How does a small helical protein settle against a surface that mixes greasy side chains, polar groups and charges of both signs? Covering nonpolar surface is generally favorable, but each polar group taken out of water needs a new partner. Here that surface belongs to the alpha subunit of phenylalanyl-tRNA synthetase from Bacteroidota, possibly a single domain of it. All structures and effects on binding below are computed estimates, and none has been measured.

Target sequence: MKKDIEFPKVEGVEVAIARKPVANEEYDWHVYLINRNDFELNNILVTSKGYGQKDGESQKTSTIRQMIDKVEKQSFVVIERIDPQVFHLSNEYWVSYYVEGKIYDKKFIFMPESIIDTNLTQIAILELEGILHG

Starting binder, a 78-residue minibinder: SAEKLAIIGALMAIMGMKEALEEYKRTGDPAYKREFEAAKRALERLVKFFKRRGGKFAELVEQLENIIEYLTREIDAQ

In silico complex, binder last:
């Protein structure tokens, strides 16, 4: 079947939500696109949106599309700053890129309430703690 | 370059087709089927562009044609 050709498996590309301390137990949170491959990624499109419920009411964020020209091998870039007020939503990052004659894409979905202190781990390539989704 | 722009266009068209399909499945609203068809037409134009550029895009053309066929079957099955 043509599915493997149509939608090849994404390997070595990850999304993380991680934080930096800024003052007195306050943090700045960012979303990162991580390239674990030994080759660069080019022509990357990231579509992001949040959706879900708060206090029984449906909520959704704007859909944001960004083009990223390149992520170096064994490196990362910042996709966006993210506000903890949206961590109760599903936060979806739909990443697509073109490598060696093929288009790849994958959705990375951070589940509601999953971005909490007890779930944070050290993400060595970022030198930050966060939630890694591979 | 024109090739880089066409590749980015293909990424956008594929995402547009997939998003429209998801919303059509969820809502049944024919506006999303029209959005799907618009993105499909854009992707078909890009396939023609890649075919004219020759064999270095042969694998991509095959992939894009398969994607168009697959997603079209999905939305027509609704």
């Amino acid at each position: 079947m043509k599915k493997d050709i149509e939608f090849p498996k994404v390997e070595g590309v990850e999304v993380a939500i991680a934080r930096k301390p800024v003052a007195n137990e306050e943090y700045d949170w960012h979303v990162y696109l991580i390239n674990r491959n030994d080759f660069e990624l080019n022509n990357i499109l990231v579509t992001s949106k949040g959706y879900g419920q708060k206090d029984g009411e449906s909520q959704k964020t704007s859909t944001i599309r960004q083009m990223i020209d390149k992520v170096e091998k064994q490196s990362f870039v910042v996709i966006e700053r993210i506000d903890p007020q949206v961590f109760h939503l599903s936060n979806e990052y739909w990443v697509s890129y073109y490598v060696e004659g093929k288009i790849y894409d994958k959705k990375f979905i951070f589940m509601p309430e999953s971005i909490i202190d007890t779930n944070l781990t050290q993400i060595a390539i970022l030198e930050l703690e966060g939630i890694l989704h591979g | 370059s024109a090739e880089k722009l066409a590749i980015i266009g293909a990424l956008m068209a594929i995402m547009g087709m997939k998003e429209a399909l998801e919303e059509y499945k969820r809502t049944g609203d024919p506006a999303y089927k029209r959005e799907f068809e618009a993105a499909k037409r854009a992707l078909e134009r890009l396939v023609k562009f890649f075919k004219r550029r020759g064999g270095k895009f042969a694998e991509l053309v095959e992939q894009l044609e398969n994607i168009i066929e697959y997603l079209t079957r999905e939305i027509d099955a609704q």

The binder meets the target's strands and nearby N-terminal segment with its first and third helices. Each candidate mutates the running best, initially the starting binder, and is compared with it.

Problem: In helix 3, Gln63 hydrogen-bonds to the backbone of target Glu6 and Ile103 and rests against Lys102. What does Q63K do?

Solution: Predicted binding is greatly reduced. Lysine only grazes the target, and binder Leu60 loses its backbone hydrogen bond to target Gly101. Glutamine's amide can both donate and accept hydrogen bonds, so it probably fits these backbone groups as a donor-only lysine cannot.

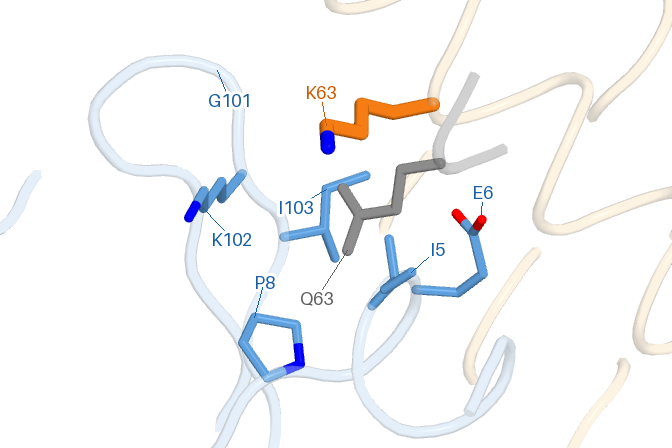
Q63K near target Glu6, Lys102 and Ile103, with the old side chain gray, the new one orange and target residues blue. These views use one predicted model apiece and draw its polar contacts as dashes; only those that persist from model to model count as bonds in the text.

Problem: Asn66, also in helix 3, hardly reaches target Glu6. What follows from N66Y?

Solution: This mutation is expected to enhance affinity, and the candidate becomes the running best. Tyrosine lies against target Lys2, Lys3, Glu6 and Phe7, while binder Ile67 and Tyr70 give up contact with Glu6. The broad ring plausibly helps by covering more of the N-terminal segment.

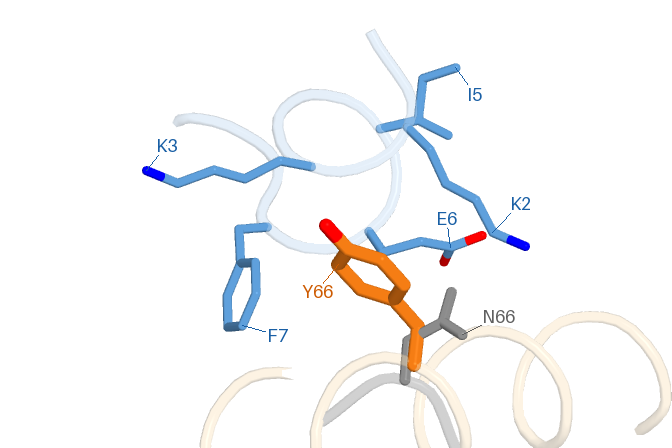
N66Y with target Lys2, Lys3, Glu6 and Phe7.

Problem: In helix 1, Lys18 touches target Trp94 and forms a salt bridge with Asp105. In helix 3, Leu60 sits against target Tyr98 and Ile103. How do K18Y and L60V fare together?

Solution: The pair is expected to reduce affinity sharply. Tyr18 keeps Trp94 but loses the salt bridge, as does binder Glu22 with target Lys107. Val60 retains leucine's partners. The bulky ring, the lost charge pairs or valine's poorer fit in a helix could each contribute.

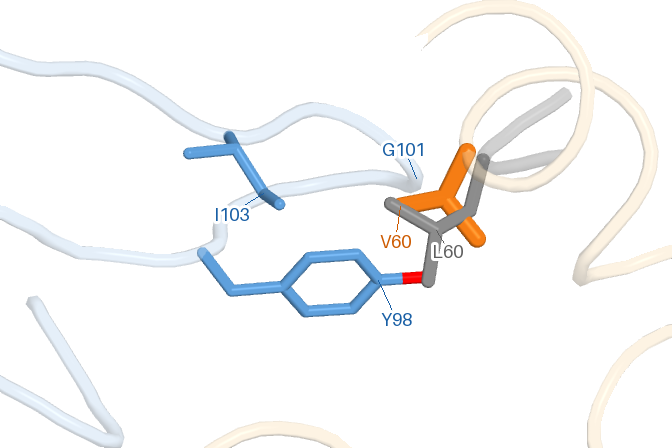
L60V with target Tyr98, Gly101 and Ile103.

Problem: Glu62 in helix 3 lies near another negative charge, target Glu6. What is the effect of E62A?

Solution: Predicted binding is essentially unchanged. Alanine removes the like-charge pairing and makes little contact, suggesting that any repulsion costs little.

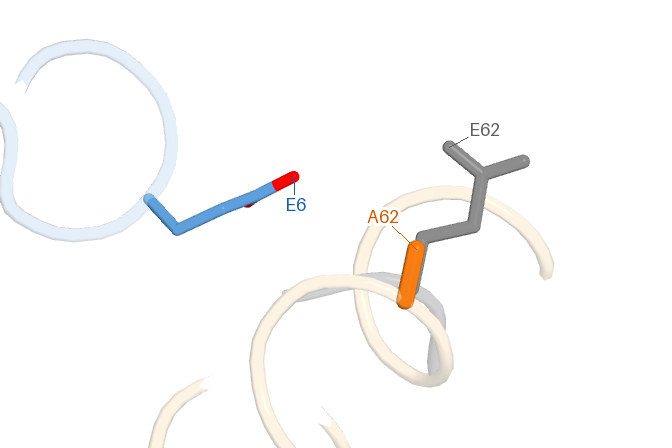
E62A beside target Glu6.

Problem: Ile14 in helix 1 contacts target Ile103, and Ile67 in helix 3 contacts target Phe7. What happens with I14K and I67L?

Solution: Predicted binding is reduced. Both contacts survive, and Lys14 adds a salt bridge to target Asp105, but the binder loses packing at target Asn43, Leu45 and Lys2. The new charge pair may not repay that loosening, though neither mutation is tested alone.

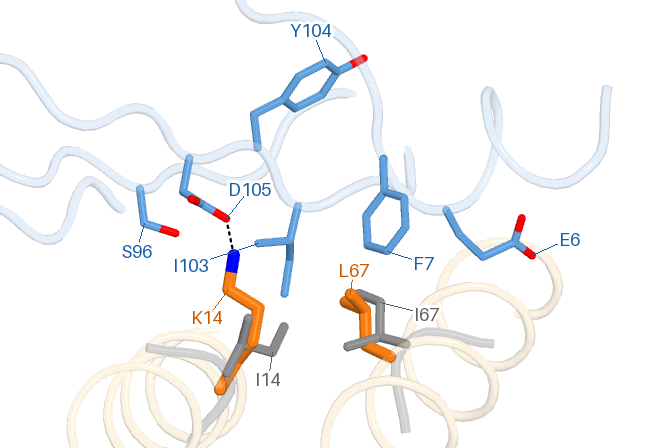
I14K and I67L with target Phe7, Ile103 and Asp105.

Problem: Met12 in helix 1 just brushes target Leu45. Where does M12I lead?

Solution: It leaves predicted binding about the same. Isoleucine sits more closely against Leu45, but the extra nonpolar contact is apparently too modest to matter.

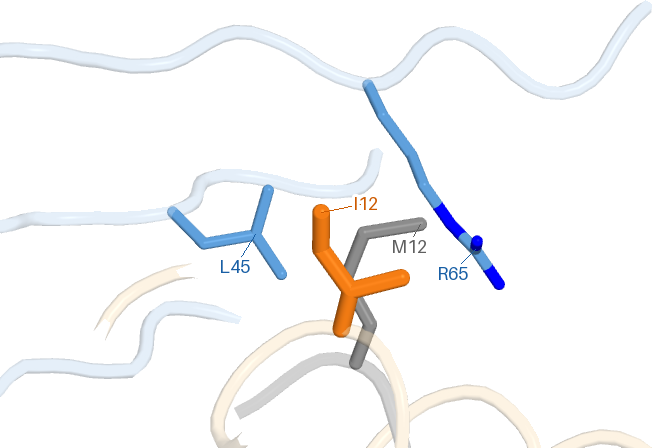
M12I near target Leu45 and Arg65.

Problem: Midway along helix 1, Leu11 contacts target Leu45, Ser96, Tyr97 and Ile103, while Met15 covers target Leu45, Thr47 and Trp94. What comes of L11A with M15Q?

Solution: Predicted binding is improved, and this candidate becomes the running best. Ala11 makes only glancing contact. Gln15 stays against Trp94 and hydrogen-bonds to its backbone and to Thr47 and Ser96. Binder Ile8 gains target Asn43 and Ile44, and binder Met12 settles onto Leu45. The amide likely satisfies polar groups that methionine merely covers, while alanine may let the helix reseat. The credit belongs to the pair.

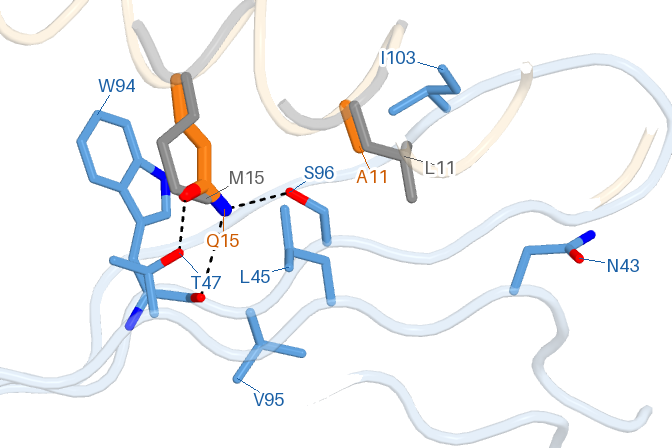
L11A and M15Q with target Leu45, Thr47, Trp94 and Ser96.

Problem: Gln15 now bonds to target Thr47, Ser96 and Trp94, while Lys18 touches target Phe7 and Trp94 and pairs with Asp105. What do Q15D and K18R do?

Solution: Together they are expected to reduce affinity. Asp15 loses the hydrogen bonds and places negative charge near Asp105. Arg18 keeps the salt bridge but leaves both aromatic rings. Aspartate, shorter and unable to donate hydrogen bonds when charged, is a plausible cause, although arginine may share the blame.

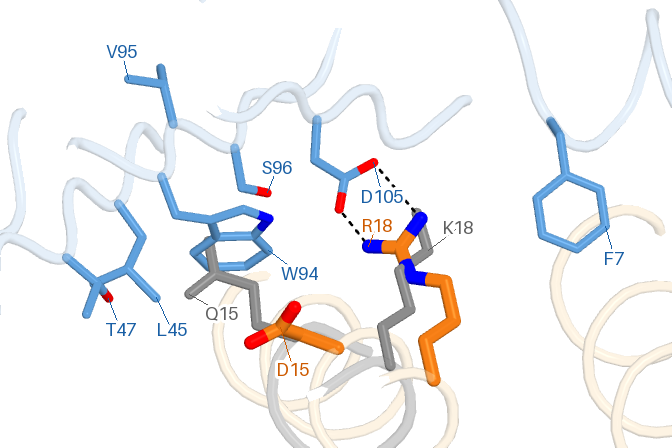
Q15D and K18R among target Thr47, Trp94, Ser96 and Asp105.

Problem: Near the start of helix 1, Lys4 forms a salt bridge with target Asp69. How does the charge reversal K4D fare?

Solution: Predicted binding is about unchanged. Aspartate hydrogen-bonds to target Asn43 instead, so either one polar contact replaces the other or neither contributes much.

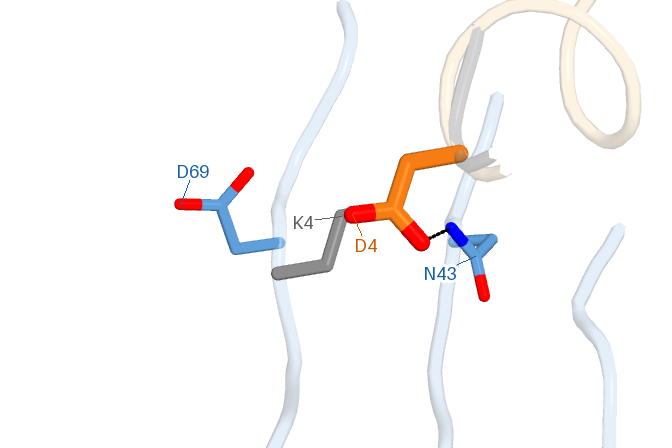
K4D with target Asn43 and Asp69.

Problem: Lys18 pairs with target Asp105 beside Phe7 and Trp94, and Leu71 in helix 3 also touches Phe7. What follows from K18E with L71R?

Solution: There is no appreciable change in predicted binding. Arg71 still meets Phe7, and Glu18 still meets Trp94, but now faces a like charge at Asp105. Binder Gln15 also loses its bond to target Ser96. The contacts do not explain this tolerance, but the salt bridge appears dispensable here.

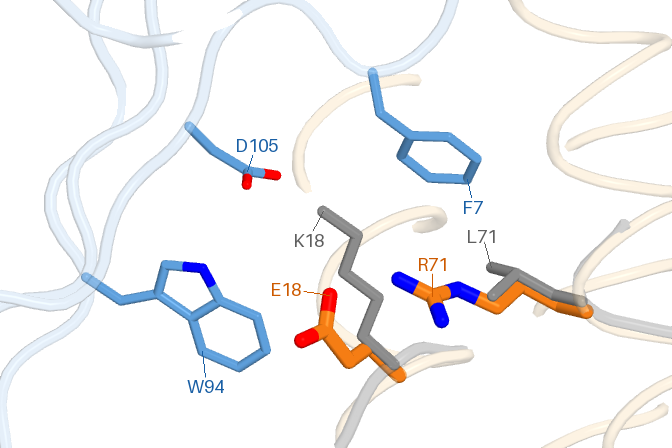
K18E and L71R with target Phe7, Trp94 and Asp105.

Problem: Ala11 lightly touches target Leu45, Ser96 and Ile103, and Lys18 retains its aromatic neighbors and salt bridge. What about A11P with K18Q?

Solution: The outcome is reduced predicted binding. Pro11 meets target Tyr98, Gln18 keeps only Trp94, and binder Gln15 loses its bond to the Trp94 backbone. Since the previous candidate tolerates losing Lys18, suspicion falls on proline, which lacks the backbone NH that a helix needs.

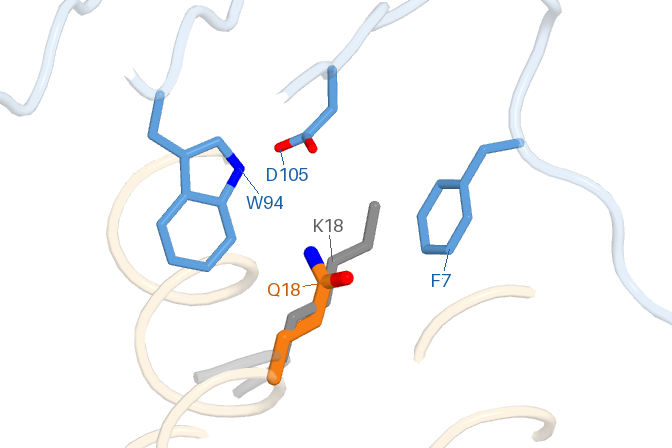
K18Q near target Phe7, Trp94 and Asp105.

Problem: Lys4 pairs with target Asp69, and Ala11 only skims the target's strands. What is the result of K4I and A11I?

Solution: This combination is expected to reduce affinity. Ile4 scarcely meets target Asn43. Ile11 recovers the contacts of the original leucine, but binder Ile8 loses target Ile44, and binder Met12 loses target Leu45 and Arg65. Bulk at position 11 may prop the helix away, though K4I could contribute.

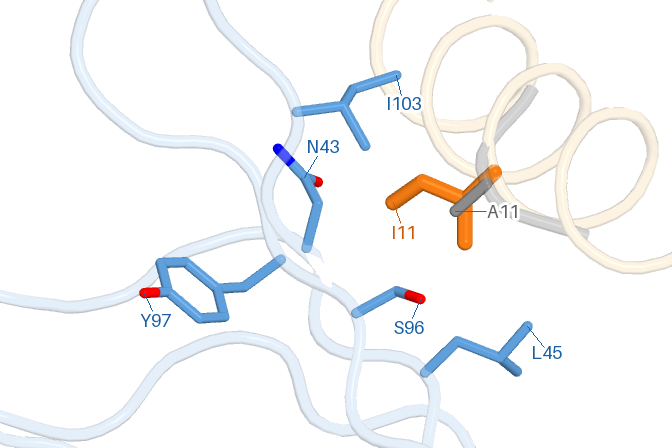
A11I with target Leu45, Ser96, Tyr97 and Ile103.

Problem: In the running best, Glu62 forms a salt bridge with target Lys2 while remaining near Glu6. What does E62R do?

Solution: Predicted binding holds roughly level. Arginine gives up Lys2 and only grazes Glu6. Perhaps the lost attraction and the relieved repulsion offset each other, or both are weak.

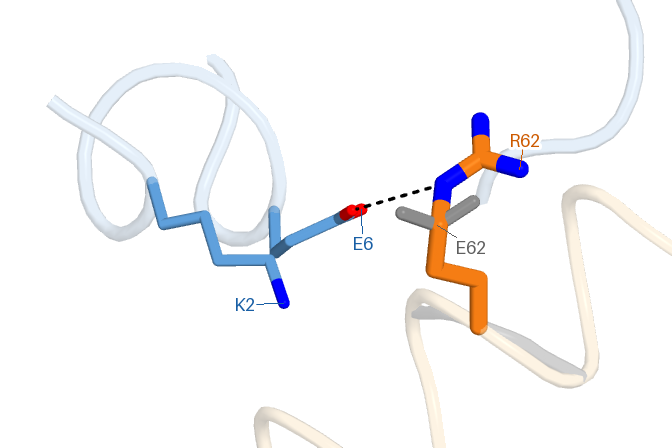
E62R between target Lys2 and Glu6.

Problem: Tyr66 covers target Lys2, Lys3, Glu6 and Phe7 and hydrogen-bonds to the Lys3 backbone. What happens on reverting it with Y66N?

Solution: Predicted binding is roughly unchanged, so the running best keeps tyrosine. Asparagine contacts only Glu6, and binder Glu62 and Tyr70 lose polar links to target Lys2 and Lys3. The contacts leave this unexplained. Tyrosine's earlier benefit may depend on context, mattering less once helix 1 carries Ala11 and Gln15.

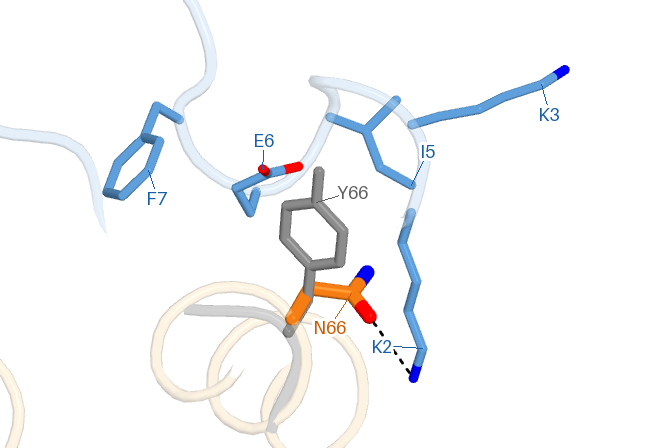
Y66N with target Lys2, Lys3, Glu6 and Phe7.

Problem: Ile8 lies against target Asn43, Ile44 and Met67, and Leu71 against target Phe7. How do I8V and L71F fare?

Solution: The pair leaves expected affinity much as it was. Val8 trades Ile44 for Leu45, binder Leu5 reaches Met67, and Phe71 stays against Phe7. These nonpolar replacements seem to provide comparable coverage.

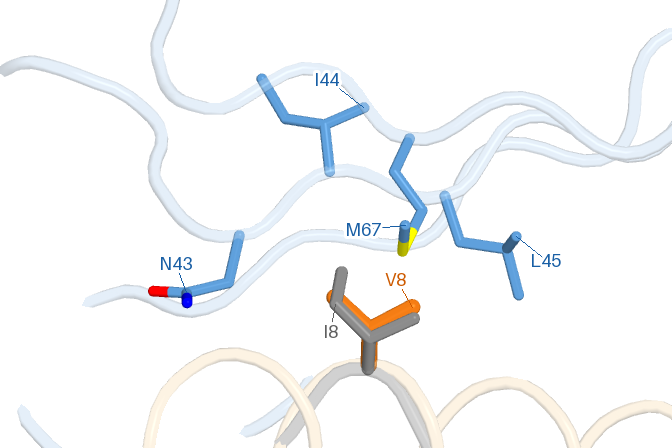
I8V with target Asn43, Ile44, Leu45 and Met67.

Problem: Glu19 in helix 1 touches target Trp94 and forms salt bridges with Lys49 and Lys107, while Glu62 pairs with target Lys2. What comes of E19K with E62K?

Solution: Predicted binding stays about the same. Those salt bridges disappear, as does the one between binder Glu59 and target Lys102, while Lys19 remains against Trp94. Water probably competes well for these charges, leaving the pairs little net value.

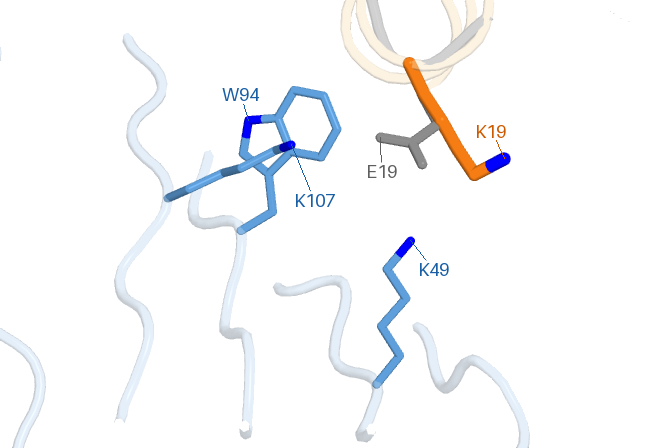
E19K with target Lys49, Trp94 and Lys107.

Problem: Lys4 pairs with target Asp69, and Phe57, in a binder loop, has slight contact with target Tyr98. What do K4R and F57L do?

Solution: Predicted binding is effectively unchanged. Arg4 only brushes Asn43 and Asp69, and Leu57 remains marginal to Tyr98. Both positions seem peripheral.

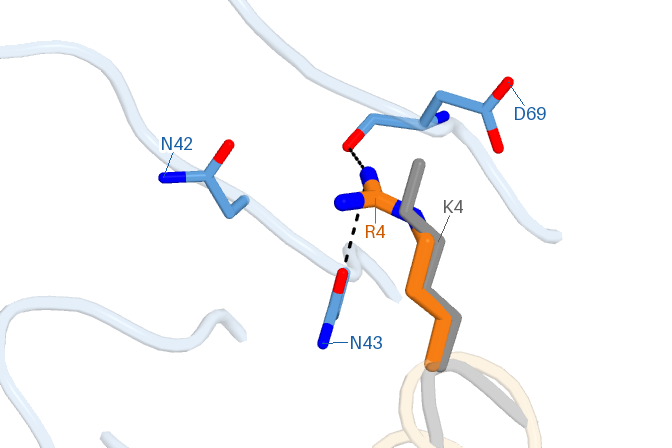
K4R near target Asn43 and Asp69.

The best design overall carries N66Y, L11A and M15Q. Its predicted binding is greatly improved over the start, and its interface is modelled with confidence.

Final binder: SAEKLAIIGAAMAIQGMKEALEEYKRTGDPAYKREFEAAKRALERLVKFFKRRGGKFAELVEQLEYIIEYLTREIDAQ

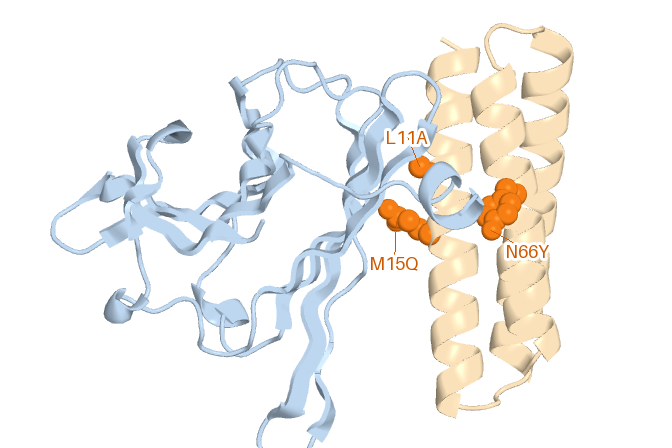
The final complex, with the target pale blue, the binder pale orange and side chains that differ from the start shown as orange spheres.

What, then, does this target want? The predictions favor neutral amides facing its backbone and hydroxyl groups: binder Gln63 at target Glu6 and Ile103, and binder Gln15 at target Thr47, Ser96 and Trp94, with a small alanine at binder position 11. The evidence is direct for Gln63, while Ala11 and Gln15 are supported as a pair.

Around them, the favored design keeps nonpolar side chains at binder positions 8 and 12 over target Ile44, Leu45 and Met67, at 14 and 60 beside target Ile103, and at 67 against target Phe7. Binder Tyr66 covers the N-terminal segment, though its advantage depends on context. Charges at binder positions 4, 18, 19 and 62 appear negotiable.

The predictions argue most clearly against lysine at binder position 63. Judging from paired mutations, they also discourage proline or isoleucine at 11, aspartate at 15, Lys14 with Leu67, and Tyr18 with Val60.